The target was the HTH-type transcriptional regulator KipR from Bacillus subtilis.

Target sequence: MQNKNKTVVKSMALLNLFLHKPSLTLSELVSLTGMPKTSVHRMVSSLEEMGFLSRDASGAYSLGLVFLEFGQLVADRLDIRKIAKPVMEELCREVDEAVQLIMRDGNEAIYVEKIEGTQTVRLYTAIGRRSPLYAGACARSILSFLPREEIEAYIKQTELISIGSGTITDPEKLLQEIDASVQNGYTVSYSELENYTAAIGAPIFNHERQVAAGISIAGFEARFTEDRLPYLTEKVKDAALQISRKIGYT

Starting minibinder sequence: GEEDLKRRVARAIRKYMPGIDPADVGFNARGNAIYLEFDNVHMRLFFDDPDPSDDELDAAIDELARLI

Backbone model:
Amino acid sequence: MQNKNKTVVKSMALLNLFLHKPSLTLSELVSLTGMPKTSVHRMVSSLEEMGFLSRDASGAYSLGLVFLEFGQLVADRLDIRKIAKPVMEELCREVDEAVQLIMRDGNEAIYVEKIEGTQTVRLYTAIGRRSPLYAGACARSILSFLPREEIEAYIKQTELISIGSGTITDPEKLLQEIDASVQNGYTVSYSELENYTAAIGAPIFNHERQVAAGISIAGFEARFTEDRLPYLTEKVKDAALQISRKIGYT
Amino acid sequence: GEEDLKRRVARAIRKYMPGIDPADVGFNARGNAIYLEFDNVHMRLFFDDPDPSDDELDAAIDELARLI
Repeated sequence: MQNKNKTVVKSMALLNLFLHKPSLTLSELVSLTGMPKTSVHRMVSSLEEMGFLSRDASGAYSLGLVFLEFGQLVADRLDIRKIAKPVMEELCREVDEAVQLIMRDGNEAIYVEKIEGTQTVRLYTAIGRRSPLYAGACARSILSFLPREEIEAYIKQTELISIGSGTITDPEKLLQEIDASVQNGYTVSYSELENYTAAIGAPIFNHERQVAAGISIAGFEARFTEDRLPYLTEKVKDAALQISRKIGYT
Repeated sequence: GEEDLKRRVARAIRKYMPGIDPADVGFNARGNAIYLEFDNVHMRLFFDDPDPSDDELDAAIDELARLI
């Protein structure tokens, strides 16, 4: 039996539209929600008054500063971000590719920290972006190192849809890739979430030897040349181990 | 402005990536970065100045063409 407050659900759905486009007019919000204009107007006016939306001089809406306050409070309790950041900065300095820290939230991975390289042309991944655990080296650096029964339960209950041109959509092939990742101590992906991309990931273990997070490097596939791969994988694995030790892994 | 920067980026795309229609490219400018999206990839062009020169835009799009 579903016990939801419909107004809260609709308000959150409206706010979620800004994850995809940071500035939206009233007309765009009406079109995207399919709600009556008067209902949308009342909703955004309330959200604006409460600080969850702001409006610029042109009348376009953006997420309000209340979300910055909430985000900082959440970030302050994520101890692993603070521990990982210096290691991520060193890794980025060594390889000059984007470095990402991810955590599990249910059946998804969420990006919680990033360090950008120095290249003029860079992949863009926002903090707070979510992906399924099966897609890409970053998220699979968590999935692959969960207890086996948990991996098997996840695959059984999850539809493996194609997201990028390289997404693994066959459960047996996914298990084979996971087995290889466990054997190698790292994950690798090509174009699984976005086209033309490559990523290498490794698990971060806590004091109970459980996967607490994942660290990855990601960039354009053309920069992940065959001669660089041994260097890149060693650096990602070393960074993951350094962070693991700092959070009590022995 | 943002519309001027978008037209200049479109011009560079036509020059260096003739297989990509600029109309199919998502565009957003924020600070020193230009965000582009097409063909299921999201990327950022980063510059020292929020109003980069045409030469800087051309160099970045040329580099992007070689990466994809």

Every structure and binding outcome here came from computation, not measurement.

## Candidate 1: F46Y+A60W

Binder F46 made a backbone hydrogen bond with target T120 and lay against R122, while A60 only grazed target T120 and V121. I'd call this pair a heavy loser for predicted binding, and the starting design remained the baseline. Y46 kept the old contacts and W60 pressed on target T120 and V121, but binder L45 shifted off V121, suggesting crowding.

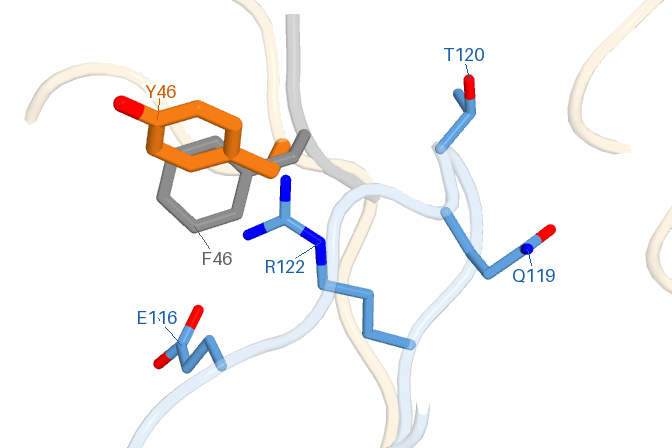
F46Y, with the old side chain gray, the new one orange, and target E116, Q119, T120 and R122 blue. Throughout, dashed lines are the polar contacts of just the one model drawn; some don't hold up in repeat predictions, and the text doesn't count them.

## Candidate 2: E3S+H42S

Binder E3 had no lasting target contact. H42, on the binder's third strand, paired backbones with target Y124, hydrogen-bonded to E194 and touched both. The predicted binding call was unchanged, so the baseline stayed. S42 kept the pairing and reached E194 through a backbone hydrogen bond, so the histidine ring seemed dispensable.

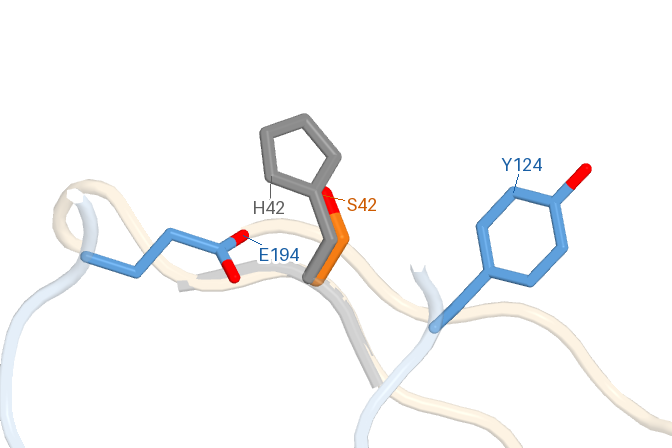
H42S beside target Y124 and E194.

## Candidate 3: N40D+H42P

Binder loop residue N40 hydrogen-bonded to the backbones of target I163 and N195, while H42 held target Y124 and E194. There was reason to expect far weaker binding than the baseline's. Those bonds vanished, as did binder D39's bonds to target N195 and Y196. Proline lacks an amide hydrogen and restricts the backbone, which may have helped dislodge the loop.

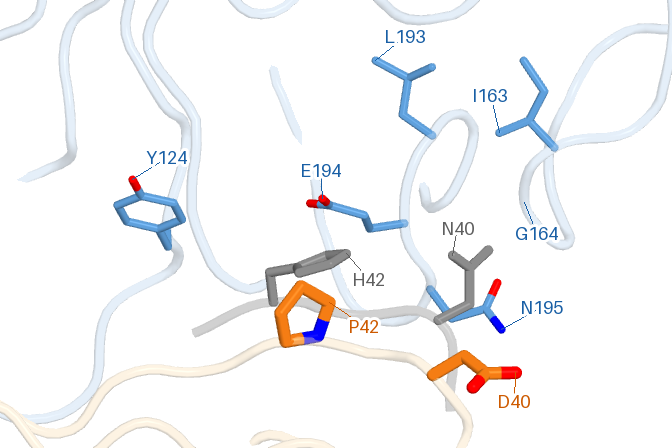
N40D+H42P near target Y124, I163, E194 and N195.

## Candidate 4: N40L+H42E

These mutations replaced the same binder side chains, which had bonded to target I163 and E194. Swapping them in left a weaker predicted binder than the baseline. Backbone pairing with target N195 and Y124 survived, but both side-chain bonds went. Leucine's side chain cannot hydrogen-bond, and glutamate probably suited the acidic E194 poorly.

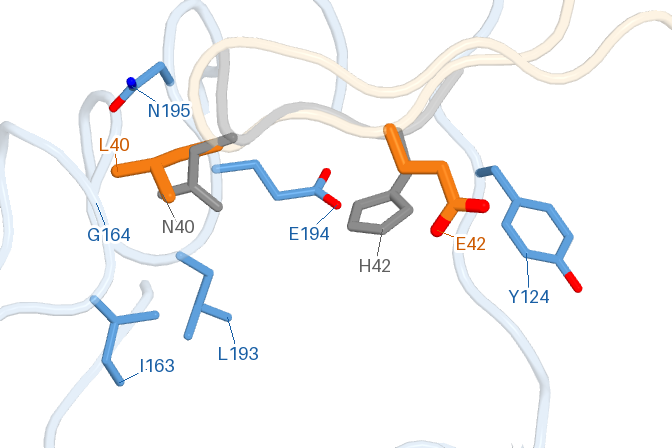
N40L+H42E with target Y124, I163, E194 and N195.

## Candidate 5: H42P+I61L

Binder H42 engaged target Y124 and E194, whereas I61, in the second helix, made no steady contact. I'd call the pair a predicted loser against the baseline. P42 retained a backbone bond to Y124 but no bond to E194, and binder N40 lost its pairing with target N195. Proline again appeared to disturb the neighboring loop.

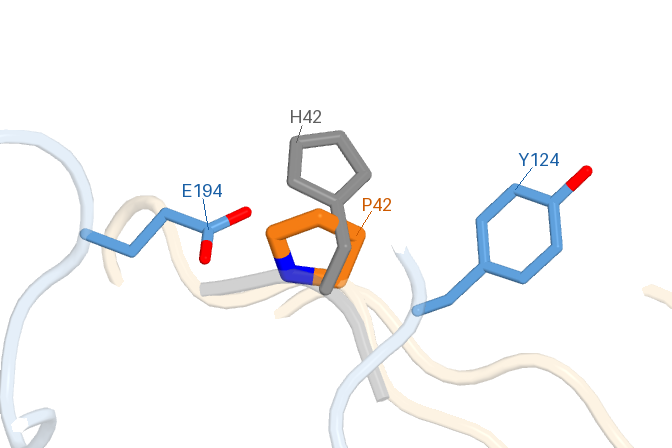
H42P beside target Y124 and E194.

## Candidate 6: V41I+M43V

On the binder's third strand, V41 rested against target E194 and Y196, and M43 brushed target R122, L123, Y124 and F220. Computed binding came out level with the baseline, and neither mutation was kept. I41 reached target L123, Y196 and F220, and V43 met F220. The added hydrophobic packing brought no evident gain.

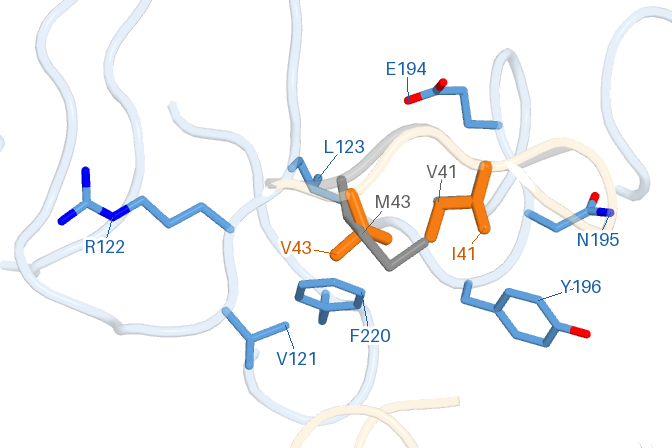
V41I+M43V among target L123, E194, Y196 and F220.

## Candidate 7: V41Y+H42Y

Binder V41 touched target E194 and Y196, and H42 engaged target Y124 and E194. The models gave reason to expect much weaker binding than the baseline's. Y41 bonded to the backbones of target N195 and Y196, but binder D39 lost its hold on Y196, and Y42 missed E194. Two large rings may have been more than this patch could accommodate.

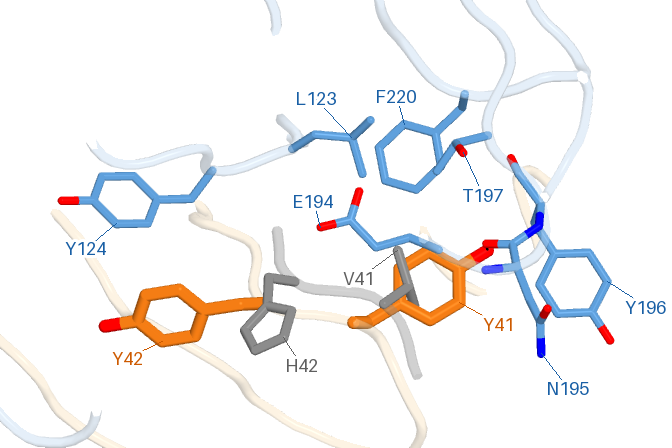
V41Y+H42Y with target Y124, E194, N195, Y196 and F220.

## Candidate 8: Y35F+M43V

Binder Y35, on the second strand, leaned on target Y124, while M43 made only glancing contacts. Swapping in the pair left an about equally good predicted binder, so the baseline held. F35 still met Y124, suggesting the hydroxyl was unnecessary. V43 gained target F220, while binder L67 slipped from target R223.

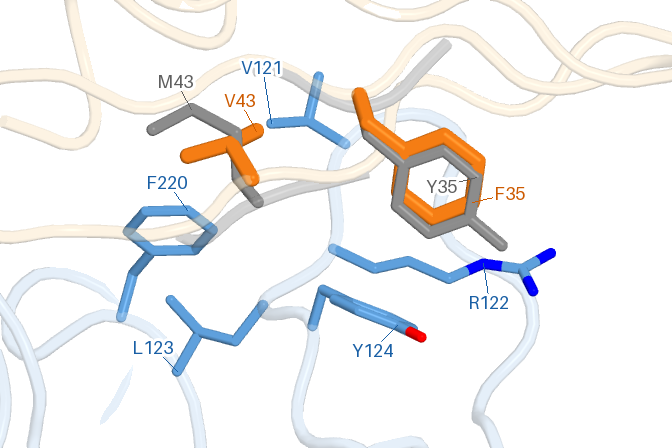
Y35F+M43V near target L123, Y124 and F220.

## Candidate 9: V41I+F46Q

Binder V41 sat against target E194 and Y196, and F46 contacted target T120 and R122. I'd call V41I+F46Q a winner for predicted binding, and it became the baseline. I41 nestled against target L123, Y196 and F220, while Q46 preserved the phenylalanine's contacts. Isoleucine plausibly suited the hydrophobic patch and glutamine the polar R122, though neither was tested alone.

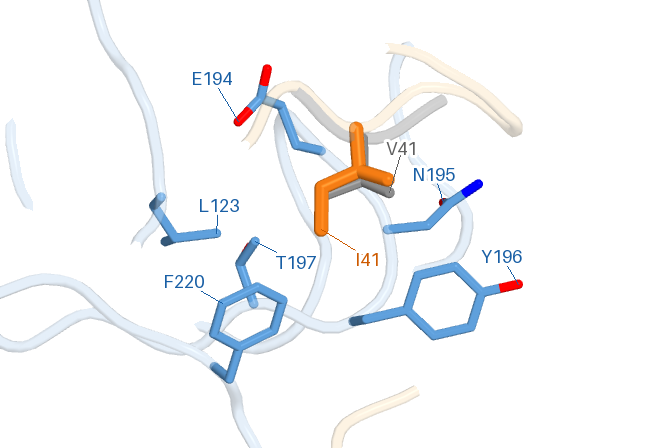
V41I among target L123, E194, Y196 and F220.

## Candidate 10: Y16R+Q46F

Binder Y16, in the first helix, had no stable target contact, and Q46 paired with target T120 and lay along R122. The predicted call was slightly weakened binding, so the baseline stood. F46 made the same contacts as Q46, and R16 made none. This hinted at a modest preference for glutamine that the contacts did not explain.

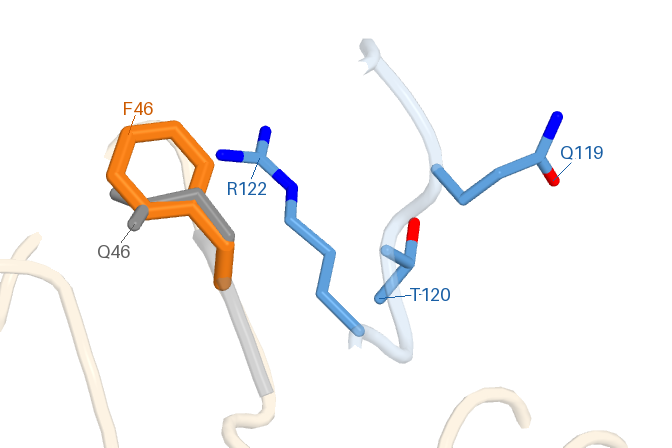
Q46F near target Q119, T120 and R122, with the old binder laid onto the new pose.

## Candidate 11: Q46T+E63D

Binder Q46 lay along target R122, while E63 touched target V121 and formed a salt bridge with R223. There was reason to expect weaker binding than the baseline's. T46 traded packing against R122 for a hydrogen bond. D63 lost the salt bridge and scarcely reached V121, probably because aspartate is shorter.

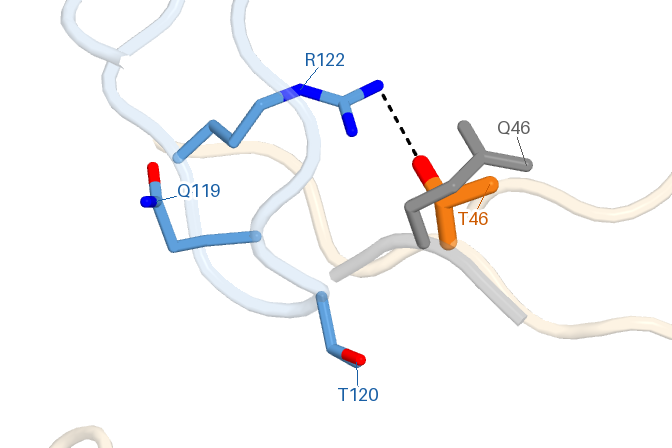
Q46T beside target Q119, T120 and R122.

## Candidate 12: M43V+I68V

Binder M43 skimmed target R122 to Y124 and F220, and the terminal I68 rested on target Y196 and F220. Swapping in both valines gave a stronger predicted binder, which became the baseline. V43 settled against F220, and V68 kept both aromatic partners. Since M43V had appeared in neutral pairs, the gain may have depended on how these side chains fitted together around F220.

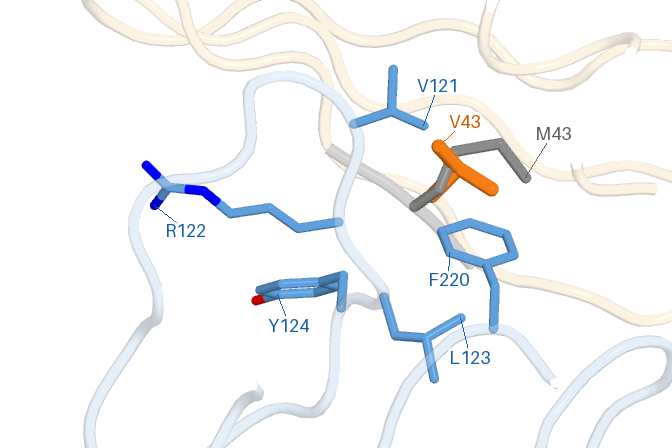
M43V with target R122, L123, Y124 and F220.

## Candidate 13: Y35M+A60T

Binder Y35 contacted target Y124, and A60 hardly reached target T120 and V121. I'd call this pair neutral for predicted binding, and it was not kept. M35 maintained the Y124 contact and T60 met T120. Binder R44 lost its salt bridge with target E116, so that bridge was perhaps not essential.

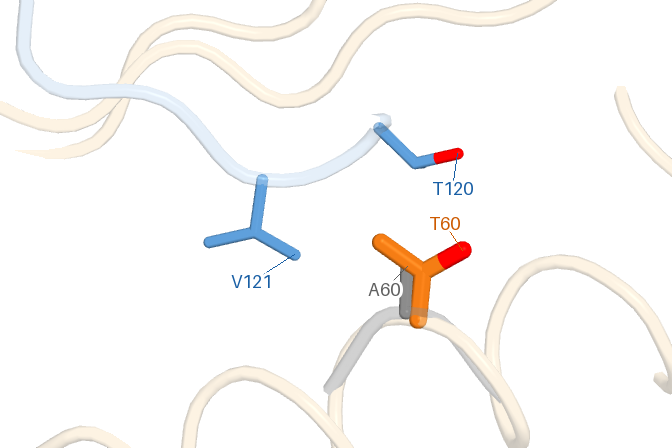
A60T near target T120 and V121, with the old binder laid onto the new pose.

## Candidate 14: Y35F+R44Q

Binder Y35 lay on target Y124. Binder R44 formed a salt bridge with target E116 and paired backbones with R122, bringing two positive charges close. The predicted call was improved binding, making this the baseline. Q44 kept the pairing, and both new residues touched Y124. Relief of repulsion may have outweighed the lost bridge, although F35 could also have contributed.

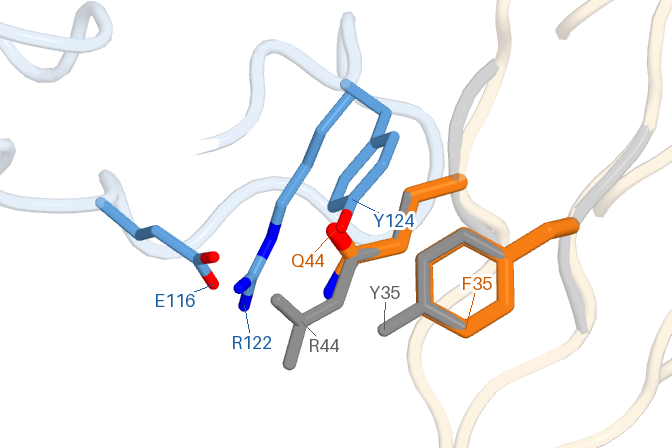
Y35F+R44Q near target E116, R122 and Y124, with the old binder laid onto the new pose.

## Candidate 15: Q44D+A60V

Binder Q44 paired with target R122 and touched Y124, while A60 grazed target T120 and V121. There was reason to expect binding to fall below the baseline's. V60 met T120, and D44 lay against R122 but near target E116, where like charges probably repelled. Binder R30 also lost a hydrogen bond to Y124.

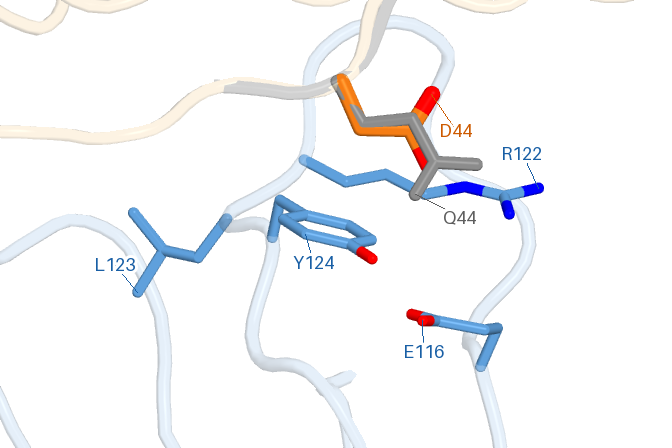
Q44D among target E116, R122, L123 and Y124.

## Candidate 16: H42K+Q44S

Binder H42 bonded to target Y124 and E194, and Q44 contacted target R122 and Y124. Swapping in this pair left predicted binding about the same, and the baseline stayed. K42 gained packing against Y124 as S44 lost it. Both backbone pairings persisted and seemingly mattered more than these side chains.

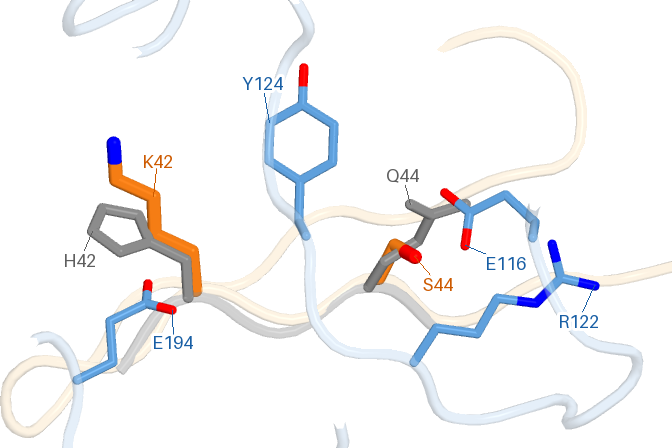
H42K+Q44S with target E116, R122, Y124 and E194.

## Candidate 17: D4E+V68T

Binder D4 had no persistent target contact, and V68 touched target Y196 and F220. I'd call these mutations neutral for modelled binding, and neither was carried forward. E4 made no contact either, while T68 kept Y196 but lost F220. The chain's end apparently tolerated a polar residue of valine's size.

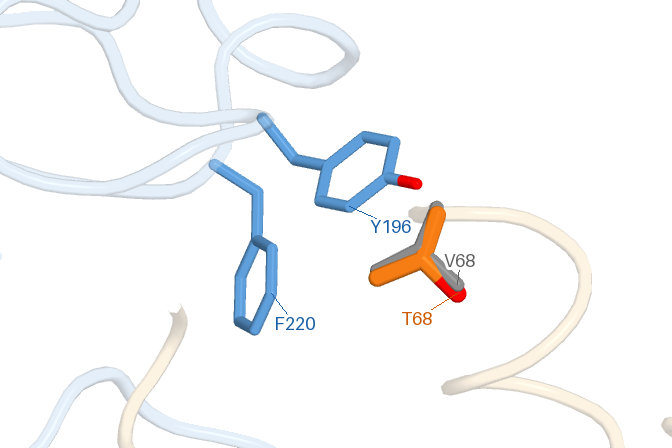
V68T beside target Y196 and F220.

## Candidate 18: H42R+Q44R

Binder H42 engaged target Y124 and E194, while Q44 met target R122 and Y124. The computed call was about unchanged, leaving the baseline in place. R42 formed a salt bridge with target E194 but approached R129, and R44 bridged to target E116 but neared K114 and R122. Attraction and repulsion may have roughly cancelled across the pair.

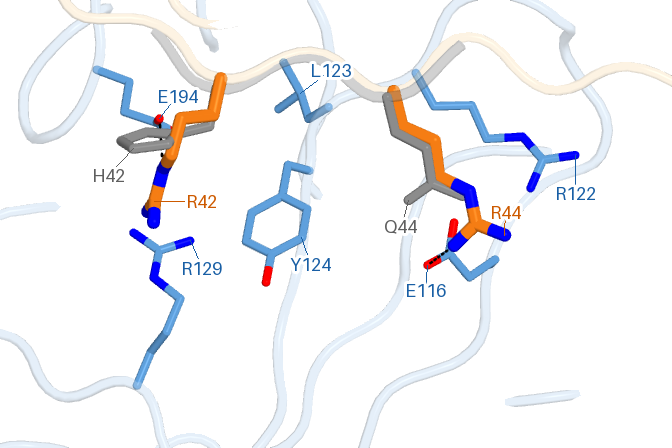
H42R+Q44R among target E116, R122, Y124, R129 and E194.

## What the predictions favored

The best design carried Y35F+V41I+M43V+R44Q+F46Q+I68V, from candidates 9, 12 and 14. It was predicted to bind far better than the start, with a confidently modelled interface.

Final sequence: GEEDLKRRVARAIRKYMPGIDPADVGFNARGNAIFLEFDNIHVQLQFDDPDPSDDELDAAIDELARLV

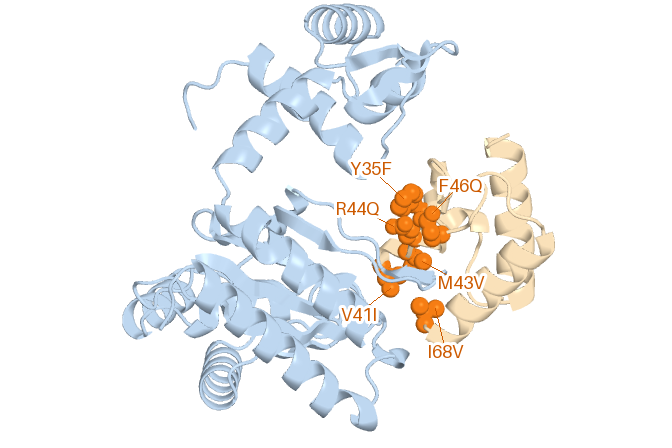
The whole final complex, with the target pale blue, the binder pale orange and side chains that differ from the start as orange spheres.

The predictions favored an intact backbone pairing of binder positions 42, 44 and 46 with target Y124, R122 and T120, alongside binder D39 and N40 bonded to target I163, N195 and Y196. Glutamine served well at binder 44 and 46. Position 42 accepted histidine, serine, lysine or arginine, and position 35 covered target Y124 with an aromatic ring or methionine.

Around target L123, Y196 and F220, the models preferred compact, branched hydrophobic residues: binder I41, V43 and V68. Binder L45, L64 and L67 covered target V121, and E63 was long enough to reach target R223.

The predictions argued against proline at binder 42, acidic residues at 42 or 44, large rings at 41 or 60, replacing N40 and shortening E63. Each of these warnings came from paired mutations, so the blame on any one residue remained an inference.